The target is a quercetin 2,3-dioxygenase C-terminal cupin domain-containing protein from Pseudomonas sp. BAY1663.

Target sequence: MLGATVKAGETVEYRFCNRDRYGYLVLAKGQADVNGVSLNARDGAAIHGEQSIVVTATEDTELVLVDAAALH

Starting nanobody, numbered sequentially along the chain: QVQLVETGGGLVQAGGSLRLSCAASGNTSGIDRMGWYRQAPGKQRELVAAIRSGGTTYYADSVQGRFTISRDNAKNAVYLQMNSLTPEDTAVYFCNAAYASEYGLSRVPTYWGQGTQVTVSS

Backbone model:
């Protein structure tokens, strides 16, 4: 489980070790876009099949990220 | 250091089209994501469209099907074709560029242009 604080106008990127990982991201507060999807506080995103998660904050934002293995 | 310069803003009637251009200069070799944000008076800045160096595109729901982002990697330029404009599209449009990260979580260098006004009259 990873956490980040992102100030308005800043970008963070989480790069997966491979595209077969699942990412689960929740905004605790603020507003940001996550791989092109706009999220508000308490919103979450499930990400799969991507090499990275790109977060650009439009307000001061706090987020939590989980990176998990795929199930087969 | 990256400088971003927007052009192509202006006044247009509803139903019309505009094409925005943004050119990056300076140390541009690390830029991966480029895109457009907009901010209307009294509102928060929001993502309009973004494109990565590999060509993957993202669009806000409110512009999907009407706006097209494209990119010229050789010129380090990004373009936004805006069709079927409505007064709700009126805003200052900002070009944005961000570097790629390495493995794991990192803050990446991020740059913003000064903005170009788009006004859509009814």
């Amino acid at each position: 489980m990873l956490g980040a604080t992102v100030k308005a106008g800043e970008t963070v990127e989480y790069r997966f070790c491979n595209r077969d990982r699942y990412g689960y991201l929740v905004l605790a507060k603020g507003q940001a876009d996550v791989n092109g999807v706009s999220l508000n506080a308490r919103d979450g995103a499930a990400i799969h099949g991507e090499q990275s998660i790109v977060v650009t904050a439009t307000e001061d934002t706090e987020l939590v990220l989980v990176d998990a293995a795929a199930l087969h | 250091q990256v400088q971003l310069v927007e052009t192509g803003g202006g006044l247009v009637q509803a139903g019309g089209s505009l094409r925005l251009s943004c050119a990056a200069s300076g140390n541009t070799s690390g830029i991966d994501r480029m895109g457009w944000y907009r901010q209307a008076p009294g509102k928060q800045r929001e993502l309009v469209a973004a494109i990565r160096s590999g060509g993957t595109t993202y669009y806000a729901d409110s512009v999907q099907g009407r706006f097209t982002i494209s990119r010229d990697n050789a010129k380090n330029a990004v373009y936004l074709q805006m069709n079927s404009l409505t007064p709700e599209d009126t805003a200052v449009y900002f070009c944005n560029a961000a570097y790629a990260s390495e493995y794991g979580l990192s803050r990446v260098p991020t740059y913003w242009g000064q903005g170009t006004q788009v006004t859509v009259s009814s």

Every structure and outcome here reflects how a computer model sees the interface, and none comes from a lab measurement.

Round 1: What happens with proline in place of Gly104 and aspartate in place of Val108, both in the nanobody's CDR3?

Result: The pair is predicted to weaken binding, and the variant has no reliable placement on the target. In the parent, here the starting design, Gly104 and Val108 form backbone hydrogen bonds with target Arg15 and Thr11, on one strand. Val108 also rests against Thr11. Proline restricts the backbone and aspartate adds charge to a packing contact, so either could be responsible.

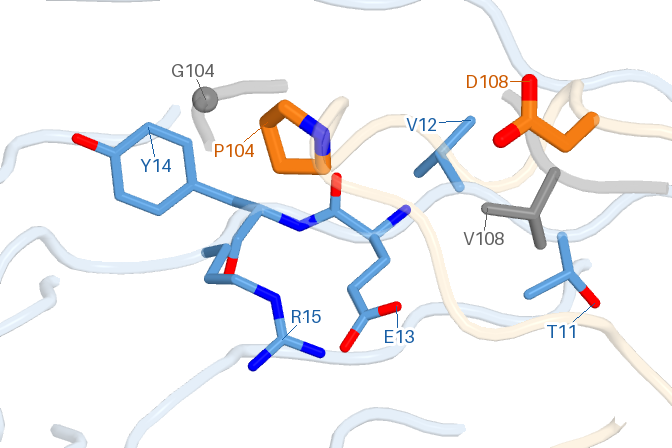
Proline at 104 and aspartate at 108, overlaid on the parent's pose beside target Thr11 to Arg15, with old side chains gray, new ones orange and target residues blue. The close-ups each come from a single predicted structure, whose polar contacts are dashed; a bond that most other predictions lack is treated as absent in the text.

Round 2: What about proline in place of Leu105, also in CDR3?

Result: Predicted affinity falls. Leucine lies against the target's Val12 and Tyr14, whereas the proline variant finds no dependable pose. Proline probably cannot cover that hydrophobic patch, and it may distort the neighbouring backbone pairing.

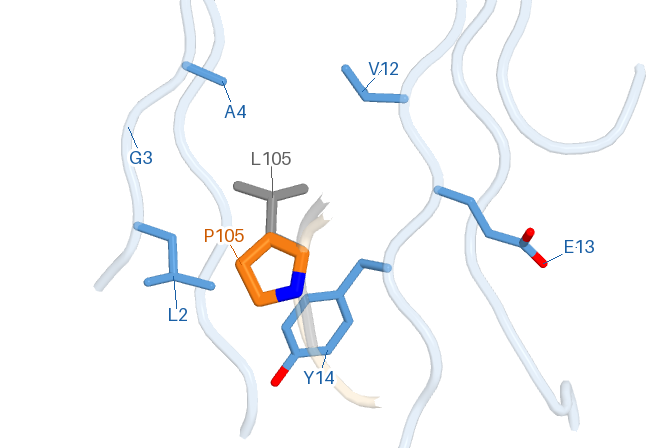
Proline in place of Leu105, near target Leu2, Val12 and Tyr14.

Round 3: How does serine in place of Thr110, further along CDR3, fare?

Result: Predicted affinity is essentially unchanged, and the parent stays. Threonine hydrogen bonds to and packs against target Thr11, while the smaller serine only grazes Gly9, Glu10 and Thr11. Those threonine contacts seem to contribute little.

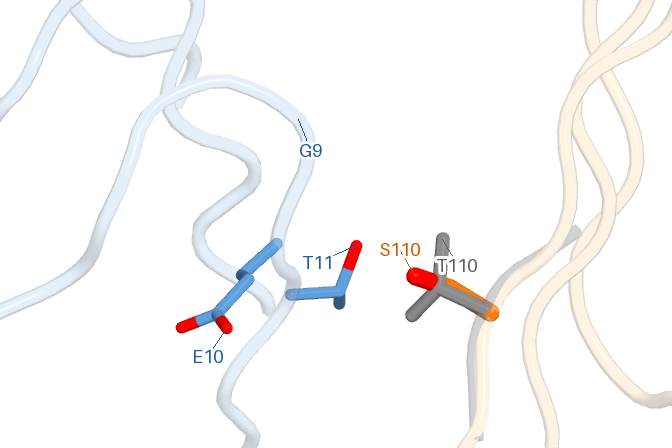
Serine in place of Thr110, beside target Gly9, Glu10 and Thr11.

Round 4: What if serine in place of Thr110 comes with asparagine in place of Ser106 in CDR3?

Result: This pair comes out ahead in the prediction, and both edits are carried forward. Asn106 keeps the backbone hydrogen bond to target Glu13, Ser110 again makes only glancing contact, and the binder's Leu105 now also reaches target Leu2. Since serine alone was neutral, asparagine is the likelier contributor, perhaps by adjusting how the loop sits, though it is not tested by itself.

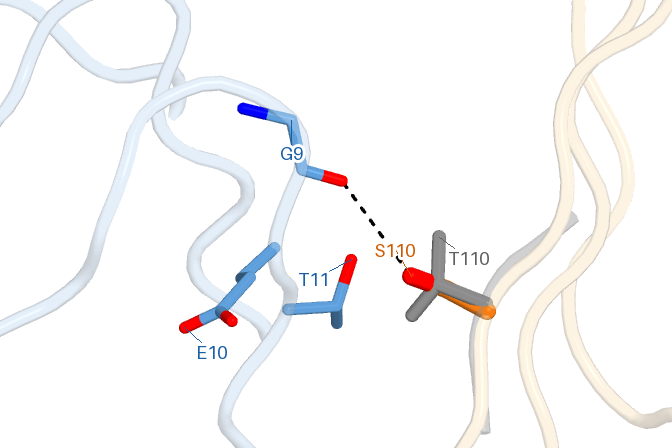
The Ser110 edit from this pair, with target Gly9, Glu10 and Thr11.

Round 5: What does glutamine in place of Gly104 do?

Result: The edit is expected to reduce affinity, so the parent stands. Glycine pairs its backbone with target Arg15, but with glutamine the model cannot settle on a complex. Taken with round 1, this suggests that the position needs glycine's small size or its unusual backbone freedom.

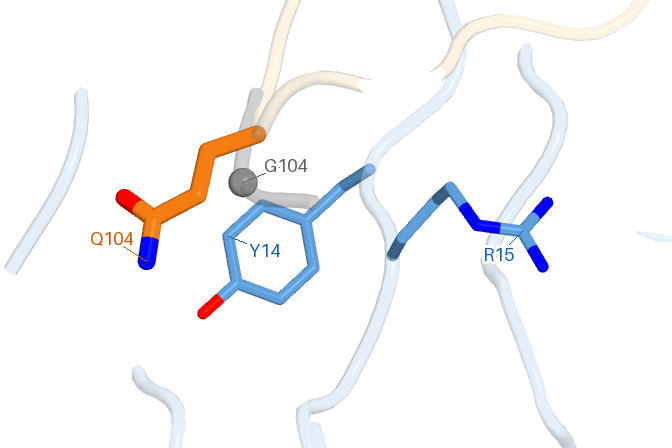
Glutamine in place of Gly104, near target Tyr14 and Arg15.

Round 6: Over in CDR2, what comes of glutamate in place of Tyr58?

Result: Predicted affinity rises, and Glu58 joins the parent. Like tyrosine, it sits against the target's Asn35 and Gly36 loop, but it adds a hydrogen bond to the Gly36 backbone. Three more hydrogen bonds appear, from binder Tyr37, Arg52 and Ser110 to target Thr56, Asn35 and Thr11, respectively. Arg52 is also no longer close to the like-charged target Arg15. A flexible hydrogen-bond acceptor seems to suit this polar loop, though the wider adjustments may share the credit.

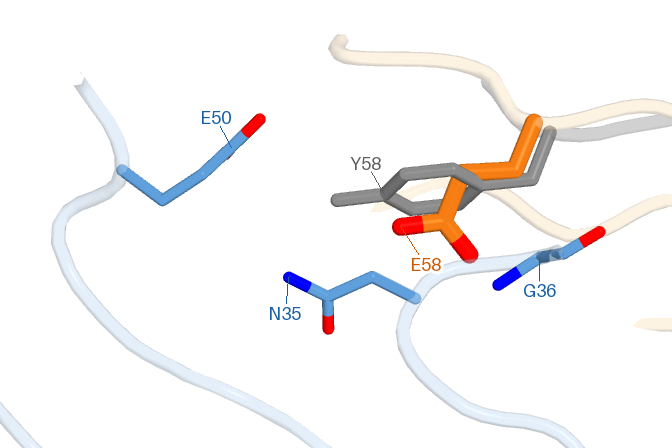
Glutamate in place of Tyr58, with target Asn35, Gly36 and Glu50.

Round 7: How does the design respond to glutamate in place of Leu105?

Result: It comes out far behind in the prediction and is set aside. The parent's leucine contacts target Leu2, Val12 and Tyr14, and the glutamate variant has no trustworthy pose. Burying a charge against these largely nonpolar side chains is probably costly. Like proline, glutamate would leave the patch without a good hydrophobic partner.

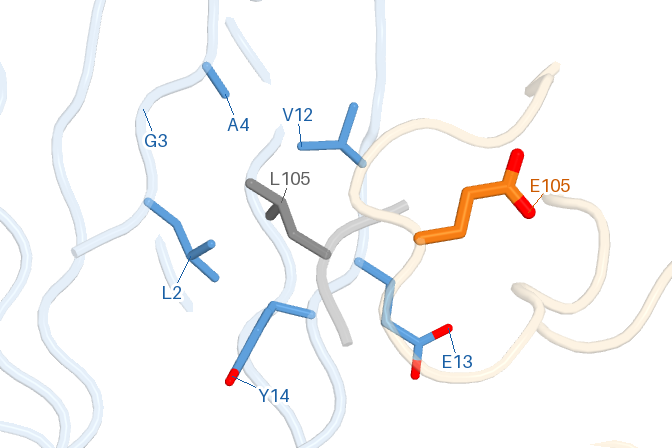
Glutamate in place of Leu105, near target Leu2, Val12 and Tyr14.

Round 8: What follows from leucine in place of Tyr103 in CDR3?

Result: The edit is predicted to strengthen binding and is kept. The parent's tyrosine touches target Phe16 and Cys17, while leucine touches only Cys17, and binder Ser101 gives up a hydrogen bond to target Glu13. These contacts do not explain the gain, although a smaller nonpolar side chain may fit more easily against this loop.

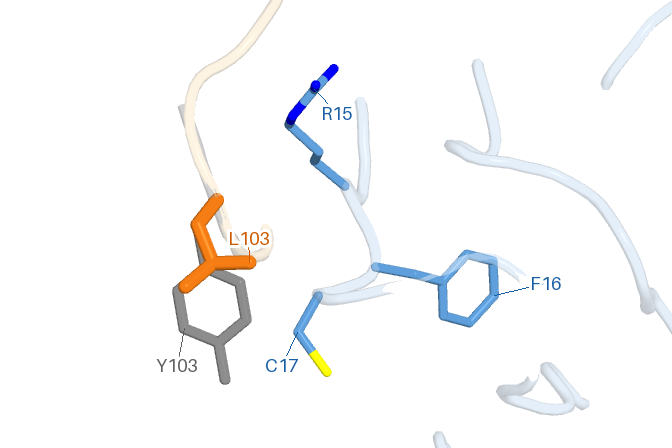
Leucine in place of Tyr103, beside target Arg15, Phe16 and Cys17.

Round 9: What is the effect of isoleucine in place of Ala100 in CDR3?

Result: Predicted affinity falls sharply, and alanine stays. Alanine only brushes target Glu13, whereas isoleucine presses against Arg15. Elsewhere, the binder's framework Gln44 loses its hydrogen bond and packing with target Gln31. The added bulk may tilt the nanobody, gaining a local contact at the expense of the overall fit.

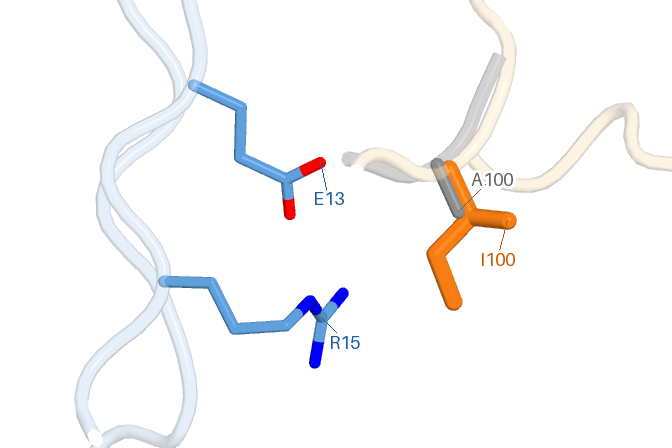
Isoleucine in place of Ala100, with target Glu13 and Arg15.

Round 10: What about two CDR3 edits, threonine in place of Tyr99 and isoleucine in place of Leu105?

Result: Together they are expected to reduce affinity greatly, and neither is kept. Position 99 hardly meets target Glu13 with either residue. Ile105 retains target Val12 and Tyr14 but misses Leu2, and binder Arg107 slips off Val12, although Ser101 regains its hydrogen bond to Glu13. Leucine's shape may matter as well as its hydrophobicity, but losing Tyr99 could also unsettle the loop.

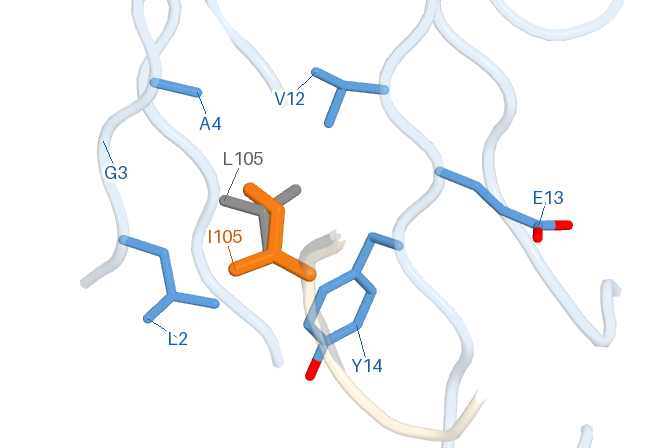
The Ile105 edit from this pair, near target Leu2, Val12 and Tyr14.

Round 11: How do threonine in place of Glu58 and phenylalanine in place of Leu103 fare together?

Result: The variant lands well behind the parent in the prediction. Phe103 restores contact with target Phe16, but the shorter Thr58 scarcely reaches Asn35 and Gly36 and lacks glutamate's hydrogen bond. The binder's Arg33 loses its salt bridge to target Asp33 and its hydrogen bond to Thr56, while binder Tyr37 lifts off the target's Thr58. Both edits undo features of earlier gains, so the blame cannot be divided.

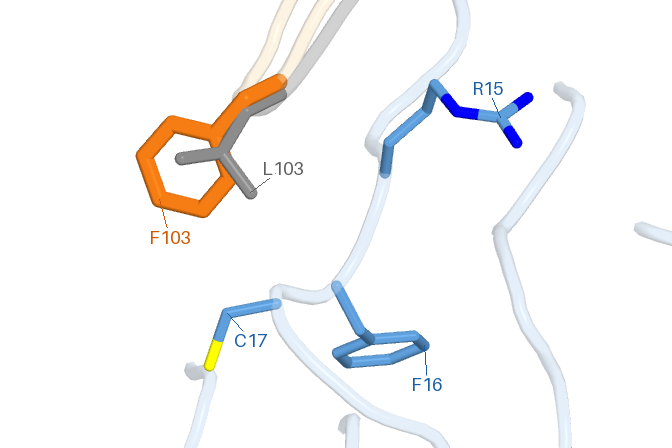
The Phe103 edit from this pair, beside target Arg15, Phe16 and Cys17.

Round 12: What happens with isoleucine in place of Leu103 and arginine in place of Gly104?

Result: Predicted affinity drops steeply. The parent uses these positions to touch target Cys17 and pair with the Arg15 backbone, but the variant cannot be placed with confidence. Arginine fits the pattern of poor outcomes when Gly104 is replaced, and it could also repel target Arg15. Isoleucine's own effect remains unknown.

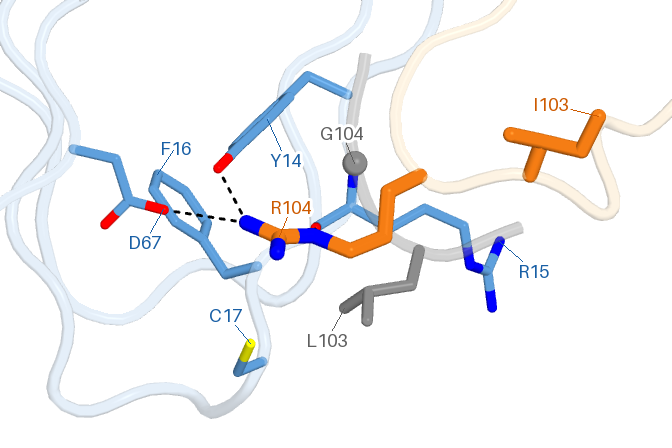
Isoleucine at 103 and arginine at 104, with target Tyr14 to Cys17 and Asp67.

Round 13: What comes of asparagine in place of Arg33 in CDR1, with aspartate in place of Leu103?

Result: The combination is predicted to weaken binding severely, and no convincing pose emerges. In the parent, Arg33 forms a salt bridge with target Asp33, lies along Val54 and hydrogen bonds to Thr56. Asparagine has neither its charge nor its reach. Aspartate meanwhile puts a charge where leucine met target Cys17, so both edits are plausible causes.

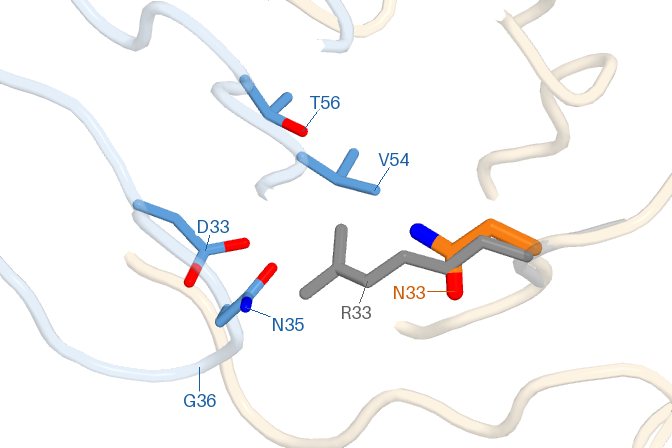
Asparagine in place of Arg33, overlaid on the parent's pose near target Asp33, Val54 and Thr56.

Round 14: What does proline in place of Glu102 in CDR3 do?

Result: It comes out far behind in the prediction. Both residues only skim target Arg15, but other contacts shift. Binder Leu47, Leu103 and Val108 gain contacts with target Asp33, Arg15 and Glu13, respectively, and binder Asp32 moves away from the like-charged Glu13. However, binder Arg33 loses its bonds to target Asp33 and Thr56, which may outweigh those gains. Removing a negative charge near target Arg15 could also hurt.

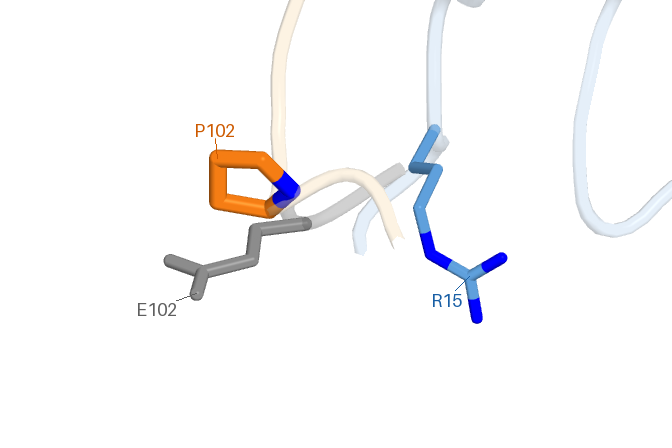
Proline in place of Glu102, near target Arg15.

Round 15: And tyrosine in place of Glu102?

Result: This too is expected to reduce affinity substantially, so glutamate stays. Tyrosine likewise makes little contact with target Arg15. Binder Ser101 recovers its hydrogen bond to target Glu13, but binder Arg52 loses its bond to Asn35 and again sits near Arg15. Both replacements for Glu102 remove its charge, which suggests that it helps offset nearby positive charge without forming a direct salt bridge.

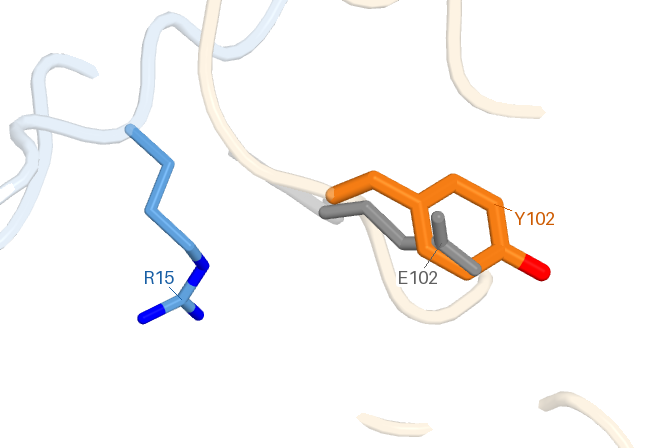
Tyrosine in place of Glu102, near target Arg15.

Round 16: What happens with asparagine in place of Arg52 in CDR2 and histidine in place of Ser110?

Result: Predicted affinity falls a long way, and the variant's placement is uncertain. The parent's Arg52 forms a salt bridge with target Glu13 and hydrogen bonds with the target's Asn35 and Ser52, a network that short, neutral asparagine is unlikely to sustain. Histidine may also crowd the spot where Ser110 bonds to target Thr11. The two effects cannot be separated.

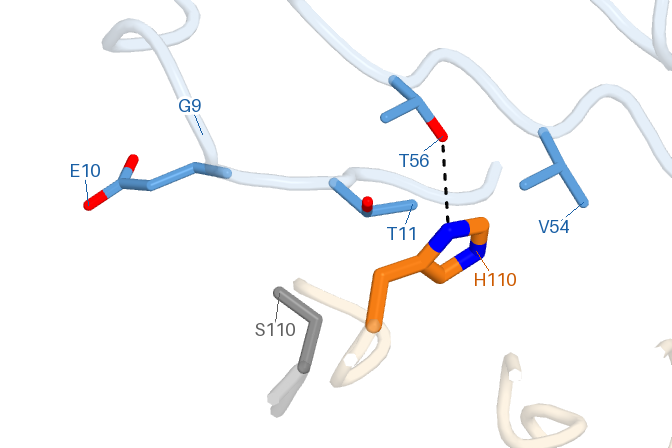
The His110 edit from this pair, with target Gly9 to Thr11, Val54 and Thr56.

The best design is the one from round 8, carrying Glu58, Leu103, Asn106 and Ser110. It comes out far ahead of the starting nanobody in the prediction, with a confidently modelled interface.

Final sequence: QVQLVETGGGLVQAGGSLRLSCAASGNTSGIDRMGWYRQAPGKQRELVAAIRSGGTTEYADSVQGRFTISRDNAKNAVYLQMNSLTPEDTAVYFCNAAYASELGLNRVPSYWGQGTQVTVSS

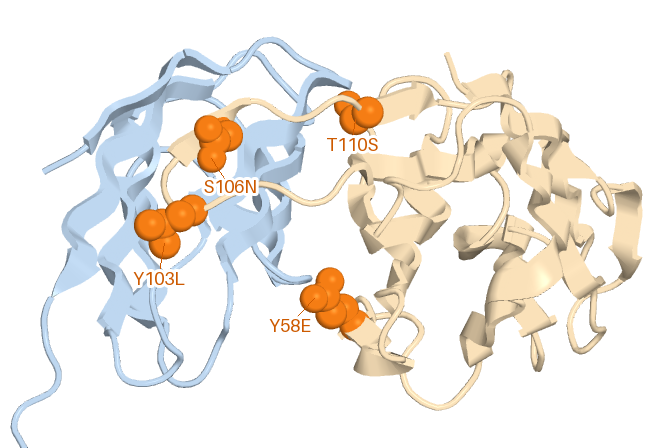
The whole final complex, with the target pale blue, the binder pale orange and side chains that differ from the start as orange spheres.

For this target, the predictions favor a CDR3 that runs along the Thr11 to Arg15 strand, making backbone hydrogen bonds through binder Gly104, Asn106 and Val108. They favor glycine at 104 and leucine at 105, where it covers target Leu2, Val12 and Tyr14. Around that core, they prefer a small residue at 100, an acidic one at 102, leucine over tyrosine at 103, and a small hydroxyl side chain at 110.

Outside CDR3, the favored design keeps binder Arg33 and Arg52 paired with target Asp33 and Glu13, although neither arginine is replaced on its own. Glutamate at 58 supplies an acceptor for the target's Gly36 backbone. Binder Arg107, which pairs with target Glu10, and framework Tyr37, Gln44, Leu47 and Trp112 add contacts that no edit tests.

The predictions argue against proline at 102 or 105, any of the tested side chains at 104, negative charge at 105 and extra bulk at 100. They also give little reason to chase a new contact if it disturbs the salt bridges and hydrogen bonds already in place.